# Interface mutations in a minibinder against a RelE/ParE family toxin

The target was a type II toxin-antitoxin system RelE/ParE family toxin from Lentisphaera: MSNSYKLSNKATQDLIDIMNYTLEEWGSTQVEVYTEQLEHRLQSTSTFPDIGRKHPMLPSHIYYIAEGKHYIFYKKTKTGIEVLRLLHHSVDFIARLSDKL

The starting design was a 78-residue minibinder: MPPPELDDDELIDYREIRRVFREMLLLLDAGDPDLERRSKEEIRELGDRNPDAGLYLFAAFNSPAFQAEVARARRRRR

This is the structural model for those sequences.
Amino acid sequence: MSNSYKLSNKATQDLIDIMNYTLEEWGSTQVEVYTEQLEHRLQSTSTFPDIGRKHPMLPSHIYYIAEGKHYIFYKKTKTGIEVLRLLHHSVDFIARLSDKL
Amino acid sequence: MPPPELDDDELIDYREIRRVFREMLLLLDAGDPDLERRSKEEIRELGDRNPDAGLYLFAAFNSPAFQAEVARARRRRR
């Protein structure tokens, strides 16, 4: 069963920043490993979108789930999920997500 | 008659962004003499569907981090 996990424009920027940062810090092999881990998480989450958590300070349609050093913030769609942000777990994501709305 | 153009607002699948960045890395690791041309071709093709993704990937390709890896690969290839 094919499921969608498309990225918002902000999430696209987040992902590319993650890959470039990972390349700088740990090299190309770790980019391969980490982006595969993220892909696997996104695939399973798009198949079972209810596996994510909600946060009381965020709108009720926003879910999140962890992978590695990042939180994946997403909303459900008819074909899977839309990834809203990929934020490092130390980031003040309340401030970041209010910027998206 | 094709539908109106939608690529300015079309969201991109995670797999497409990863694919393009992986291609850049594979060309880098192979020491491909056409790394710049082939990478920018892939980035431009994606950018036709989502201009922001294209801009971000161009910035990543030209970043000091990526370009440092290009220089390292060229030294290994000699």
């Amino acid at each position: 069963m094919s499921n969608s996990y498309k990225l918002s424009n902000k999430a696209t920027q987040d992902l590319i920043d993650i890959m470039n940062y990972t390349l700088e810090e740990w090299g190309s092999t770790q980019v391969e490993v980490y982006t595969e881990q993220l892909e696997h998480r996104l695939q399973s989450t798009s198949t079972f979108p209810d596996i994510g958590r909600k946060h009381p300070m965020l709108p009720s349609h926003i879910y999140y789930i962890a992978e590695g050093k990042h939180y994946i913030f997403y909303k459900k769609t008819k074909t899977g999920i839309e990834v809203l942000r990929l934020l490092h777990h130390s980031v003040d994501f309340i401030a970041r997500l209010s910027d998206k709305l | 008659m094709p539908p109106p153009e939608l690529d300015d607002d079309e969201l991109i699948d995670y797999r497409e962004i990863r694919r393009v960045f992986r291609e850049m890395l594979l060309l880098l690791d192979a020491g491909d003499p056409d790394l710049e041309r082939r990478s920018k071709e892939e980035i431009r093709e994606l950018g036709d569907r989502n201009p922001d993704a294209g801009l971000y990937l161009f910035a990543a390709f030209n970043s000091p981090a990526f370009q440092a890896e290009v220089a390292r690969a060229r030294r290994r290839r000699r």

All structures and binding outcomes here were computed, not measured.

Binder helix 1 lay across a hydrophobic patch (target Leu15, Met19, Val31 and Leu38) bordered by acidic residues (target Glu32, Glu36 and Glu39). The preceding loop ran along the target strand containing Tyr5 and Leu7, while helices 3 and 4 faced the target helix running from Asn9 to Glu24.

Below, residues belong to the binder unless attributed to the target, and the parent sequence means the best design at that point.

## 1. A53P+Y56F

For A53P+Y56F, the predicted result was a large loss of binding relative to the parent sequence. Phe56 still lay against target Thr12, Gln13 and Ile16 but lost the hydrogen bond to target Gln13. Pro53 met target Thr12, although proline may have strained helix 3.

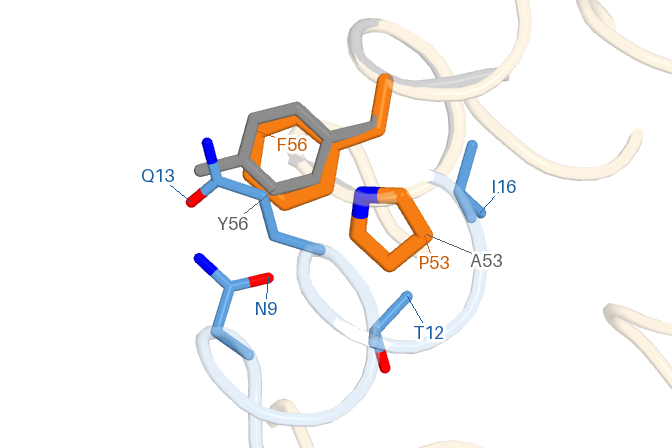
A53P and Y56F, with old side chains gray and new ones orange, beside target Asn9, Thr12, Gln13 and Ile16 in blue. Only one of the repeated predictions is pictured each time, with dashes for its possible hydrogen bonds; some don't hold up in repeat predictions, and the text doesn't count them.

## 2. I12Q+A60T

With the binder carrying I12Q+A60T, predicted affinity fell sharply. Ile12 had shared a backbone hydrogen bond with target Leu7, and Ala60 had grazed target Ile16 and Asn20. The mutant could not be placed reliably, so its contacts offered no explanation.

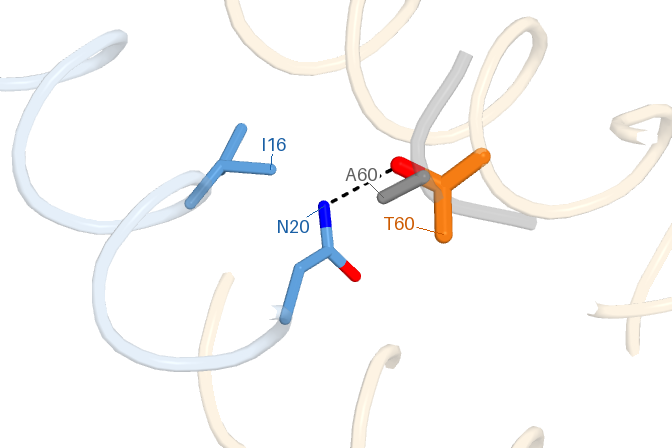
A60T beside target Ile16 and Asn20.

## 3. R18Y+R22Y

When R18Y+R22Y was introduced, modelled binding declined steeply, and no dependable complex emerged. Arg18 had formed a salt bridge with target Glu39, and Arg22 with target Glu32. Neutral tyrosines probably suited this acidic surface poorly.

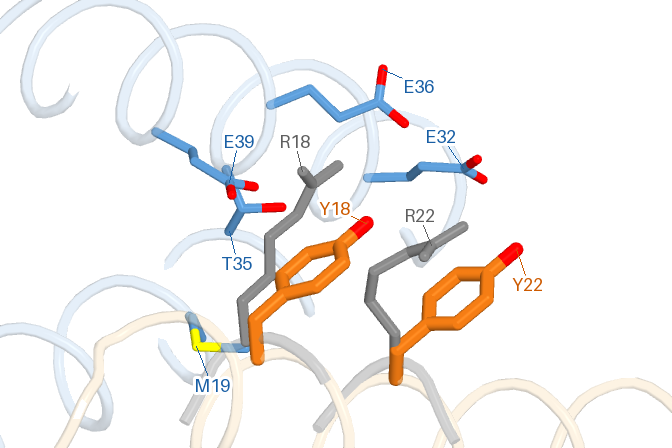
R18Y and R22Y beside target Glu32, Thr35, Glu36 and Glu39.

## 4. R18K+R22H+L57V+A65R

The R18K+R22H+L57V+A65R mutant was predicted to bind about as strongly as the parent sequence, which was retained. Lys18 formed salt bridges with target Glu36 and Glu39, while His22 exchanged the bridge to target Glu32 for a hydrogen bond to target Thr35. Val57 scarcely reached target Ile16, but Arg65 paired with target Glu24. Gains and losses may have cancelled.

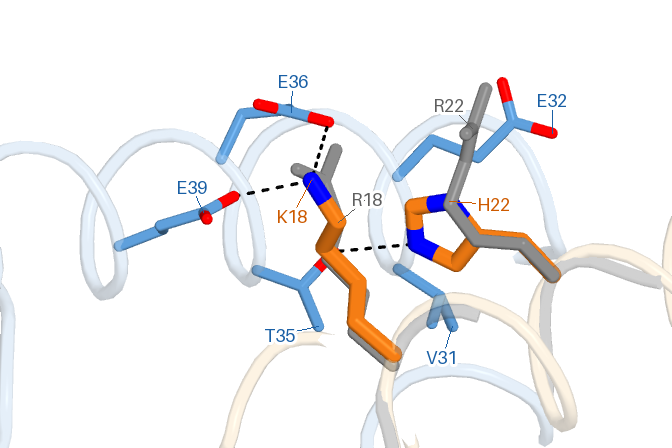
R18K and R22H beside target Glu32, Thr35, Glu36 and Glu39.

## 5. R18Y+Y56Q+L57M+A60L

R18Y+Y56Q+L57M+A60L gave a loss in computed binding. Tyr18 stayed against the acidic target helix without arginine's salt bridge or hydrogen bonds. Gln56 lacked the hydrogen bond to target Gln13, and Met57 only brushed target Ile16. New packing of Leu60 against target Ile16 and Asn20 apparently did not compensate.

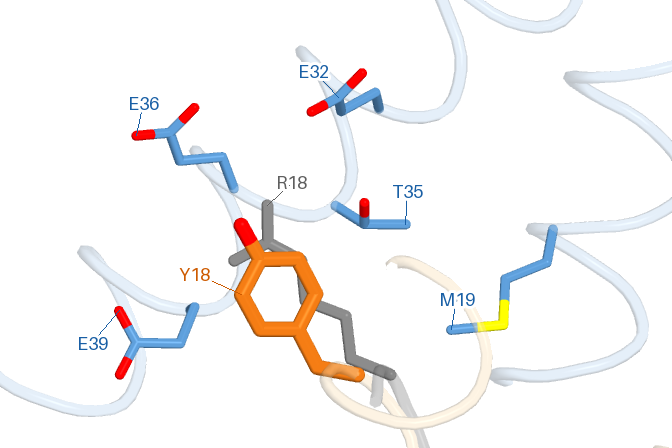
R18Y beside target Glu32, Thr35, Glu36 and Glu39.

## 6. I12V+I17V+F21Y+A68R

With I12V+I17V+F21Y+A68R, predicted affinity rose, and this mutant became the parent sequence. Tyr21 preserved the ring's contacts with target Met19 and Val31 and added a hydrogen bond to target Asn20. Arg68 reached target Glu24 to form a salt bridge, where alanine had made no lasting contact.

Val12 kept its backbone bond and settled against target Leu7 and Thr12, while Val17 held target Leu15 and Ile16 but lost target Thr12. The added polar contacts plausibly helped, though no mutation was tested alone.

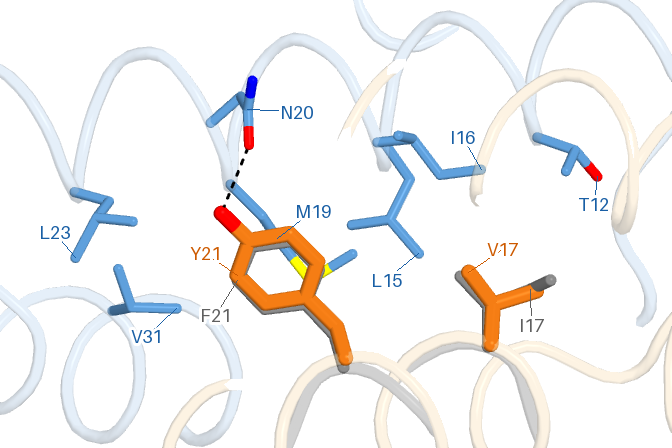
I17V and F21Y beside target Leu15, Ile16, Met19, Asn20 and Val31.

## 7. Y14F+D52L+A53L+A60R

On introducing Y14F+D52L+A53L+A60R, modelled binding declined greatly. Phe14 retained tyrosine's packing but lacked the hydroxyl to bond with the backbone of target Thr35. Leu52 and Arg60 lost hydrogen bonds to target Asn9 and Asn20, respectively. These losses probably outweighed the closer contact of Leu53 with target Thr12.

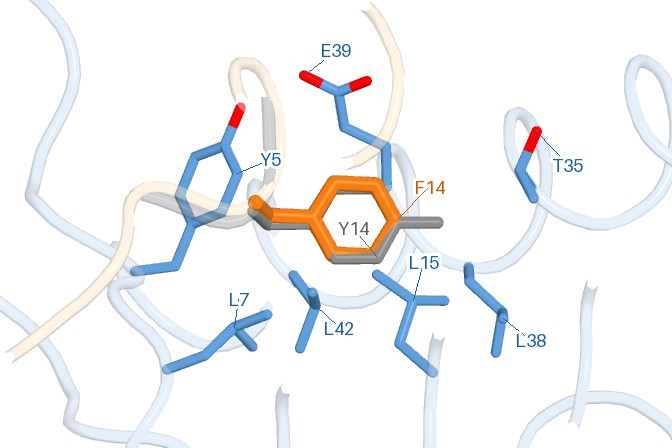
Y14F among target Tyr5, Leu7, Leu15, Thr35, Leu38 and Leu42.

## 8. Y14N+D29G+D52Y+F66Q

The Y14N+D29G+D52Y+F66Q mutant was predicted to bind far less strongly, with no trustworthy bound structure. In the parent sequence, Tyr14 filled a largely hydrophobic pocket, Phe66 covered target Leu23, and Asp29 and Asp52 hydrogen-bonded to target Ser28 and Asn9, respectively. Polar amides were probably poor substitutes for the rings, and glycine may have loosened helix 1.

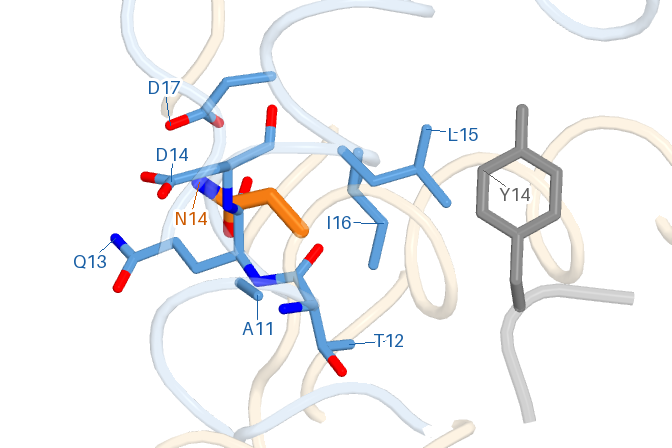
Y14N, laid onto the parent sequence's pose, with target Ala11 through Asp17.

## 9. L26E+Y56L

For L26E+Y56L, the computed result was approximate parity in binding, and the parent sequence stood. Neither residue at position 26 engaged the target consistently. Leu56 rested on target Thr12 and Gln13 as tyrosine had, suggesting that this position did not require a ring.

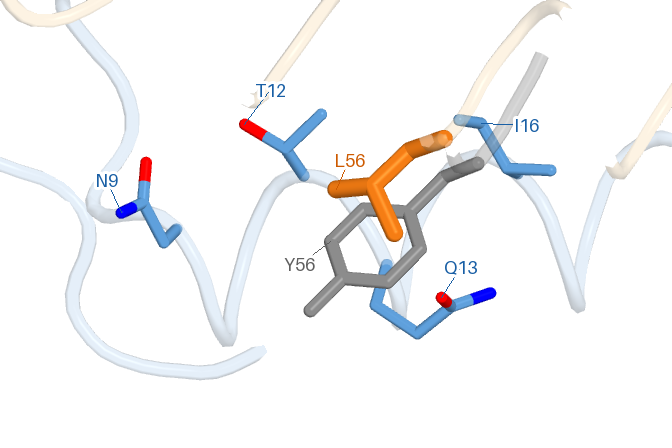
Y56L beside target Asn9, Thr12, Gln13 and Ile16.

## 10. Y21H+L57F

With Y21H+L57F, expected affinity fell sharply. His21 kept the hydrogen bond to target Asn20 but lost target Val31, while Phe57 contacted target Ile16 as leucine had. The smaller, more polar histidine may have covered the hydrophobic patch less well, although crowding by Phe57 could not be excluded.

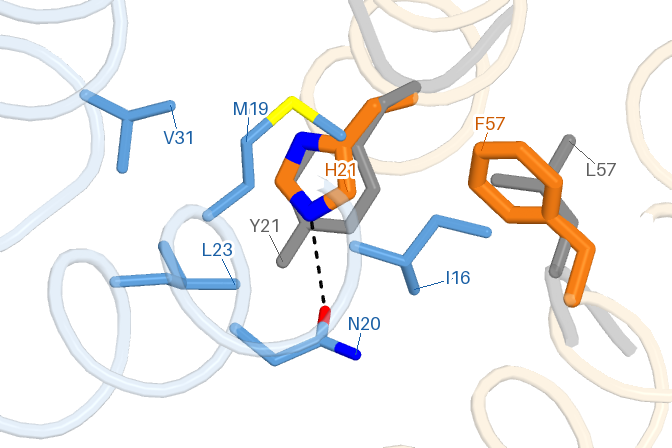
Y21H and L57F beside target Ile16, Met19, Asn20 and Val31.

## 11. Y21K+L57I+S63F+E69Y

When Y21K+L57I+S63F+E69Y was introduced, predicted binding declined severely, and the binder's placement became uncertain. Lys21 put a charge where a ring had met target Met19 and Val31, and Phe63 removed a serine that had hydrogen-bonded to target Asn20. Either might have hurt, as might the changes facing target Ile16 and Leu23.

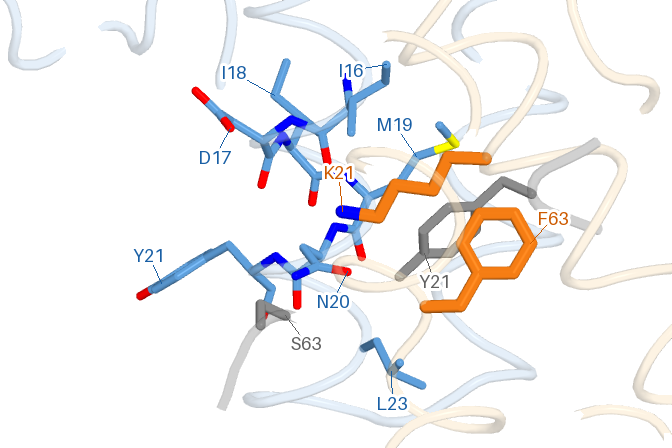
S63F and Y21K, laid onto the parent sequence's pose, with target Ile16, Met19, Asn20 and Leu23.

## 12. Y56L+E69V

The Y56L+E69V mutant was predicted to bind more strongly and became the parent sequence. Leu56 lay against target Asn9 and Thr12, leaving target Gln13. Val69 kept the contact with target Leu23 and added target Glu24, and removing a negative charge near that glutamate plausibly eased repulsion. The parity of L26E+Y56L pointed toward E69V as the useful mutation, unless L26E had masked a benefit of Leu56.

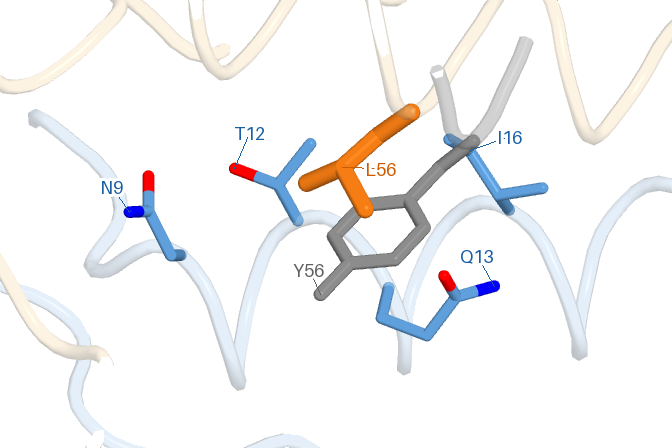
Y56L with target Asn9, Thr12, Gln13 and Ile16.

## 13. D13W+R18N+Y21F+A65G

D13W+R18N+Y21F+A65G produced a large loss in computed binding and no credible complex. Asp13 and Ala65 had been peripheral, whereas Arg18 had bridged target Glu32, Glu36 and Glu39, and Tyr21 had hydrogen-bonded to target Asn20 and the backbone of target Met19. Removing that charge and hydroxyl probably contributed.

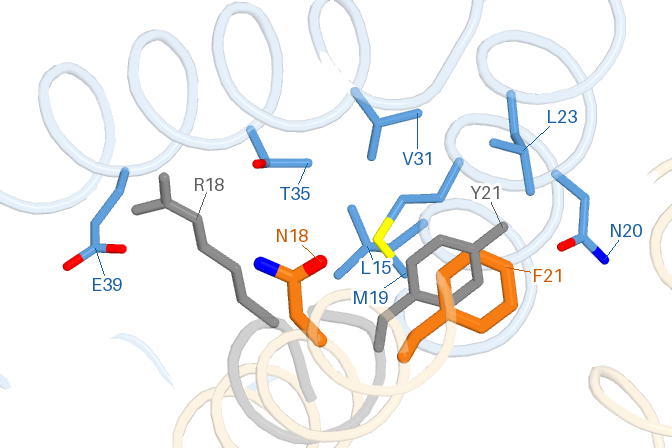
R18N and Y21F, laid onto the parent sequence's pose, with target Met19, Asn20, Val31, Thr35 and Glu39.

## 14. E5A+A60L+F66Y+R68Q

With E5A+A60L+F66Y+R68Q, predicted affinity fell steeply, and the binding geometry was unresolved. Glu5 had made no stable contact. Neutral Gln68 could not preserve the salt bridge to target Glu24, and the larger Leu60 and Tyr66 might have fitted poorly near target Ile16 and Leu23.

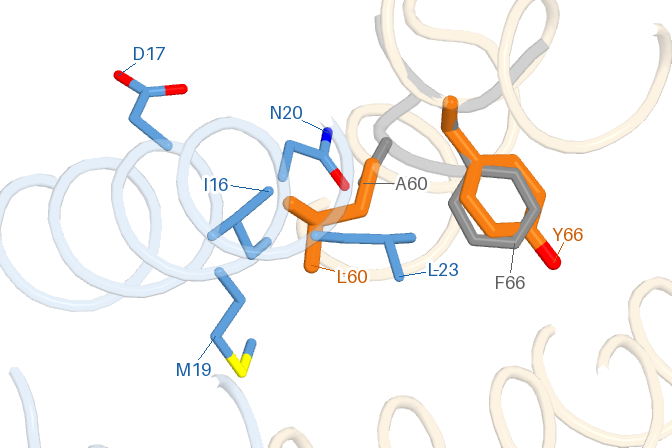
A60L and F66Y, laid onto the parent sequence's pose, with target Ile16, Asn20 and Leu23.

## 15. R18I+A60V

When R18I+A60V was introduced, modelled binding declined greatly. Ile18 left the acidic residues for target Leu15 and Met19, while Val60 stayed on target Ile16. The binder shifted, and Val12 lost its backbone bond to target Leu7, suggesting that Arg18 had helped to orient it.

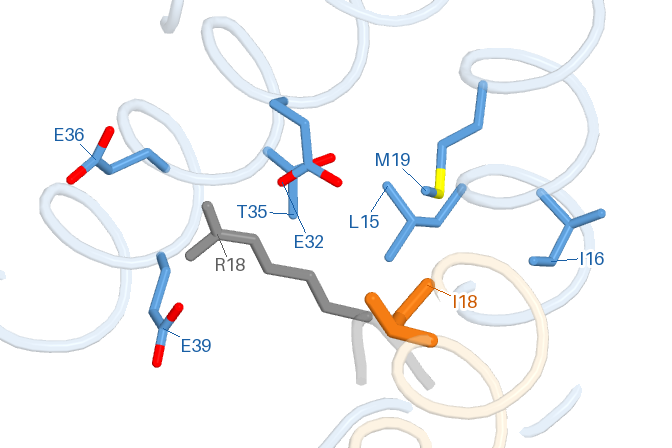
R18I with target Leu15, Met19, Glu32, Glu36 and Glu39.

## 16. Y14A+L25V

The Y14A+L25V mutant was predicted to bind less strongly than the parent sequence. Ala14 touched only target Leu7, giving up tyrosine's hydrogen bonds and the rest of its pocket, and Val25 no longer reached target Val31. Both shorter side chains probably left hydrophobic surface uncovered.

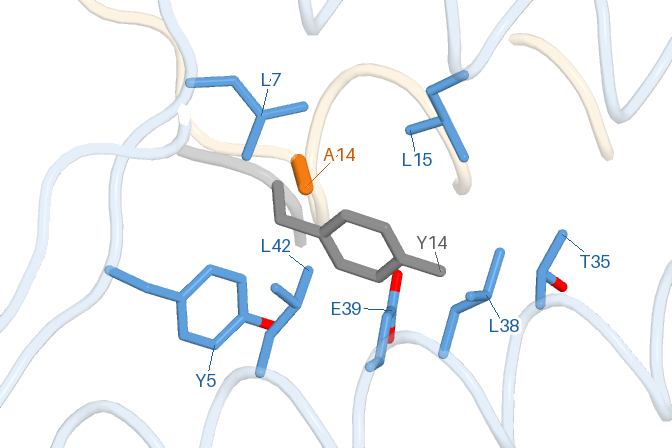
Y14A among target Tyr5, Leu7, Leu15, Leu38 and Leu42.

## Best design and target preferences

The best design was mutant 12, which carried I12V+I17V+F21Y+Y56L+A68R+E69V. Its interface was modelled with confidence, and its predicted binding far exceeded that of the starting design.

Final sequence: MPPPELDDDELVDYREVRRVYREMLLLLDAGDPDLERRSKEEIRELGDRNPDAGLLLFAAFNSPAFQRVVARARRRRR

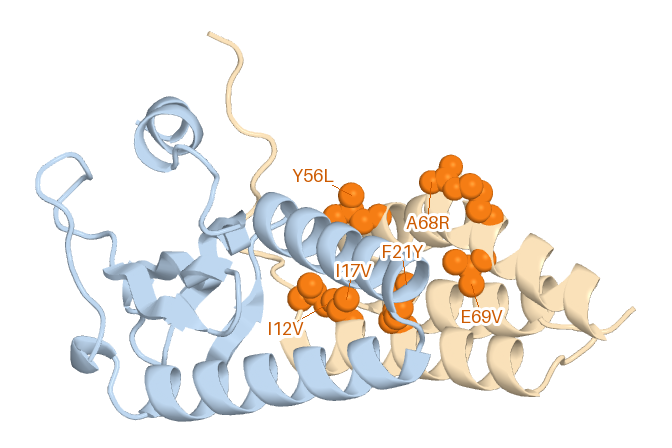
The final complex, with the target pale blue, the binder pale orange and side chains that differ from the start as orange spheres.

The predictions favored an interface built on helix 1. Tyrosines at positions 14 and 21 combined packing with hydrogen bonding, Tyr14 in the pocket lined by target Tyr5, Leu7, Leu15, Leu38 and Leu42, and Tyr21 against target Met19, Asn20 and Val31. Aliphatic Val17 and Leu25 extended this surface, and the backbone of Val12 paired with the target strand. The target's acidic helix favored a positive charge at position 18, supported by Arg22.

On helices 3 and 4, the predictions favored aliphatic residues at 56 and 57, alanine at 60, Phe66 and Val69 against target Leu23, and Arg68 and Arg72 beside target Glu24. Asp29, Asp52 and Ser63 supplied further hydrogen bonds. Every mutant that neutralized position 18, replaced Tyr14 or Tyr21, or enlarged Ala60 had weaker predicted binding. Those changes therefore appeared best avoided, although each was tested only alongside others.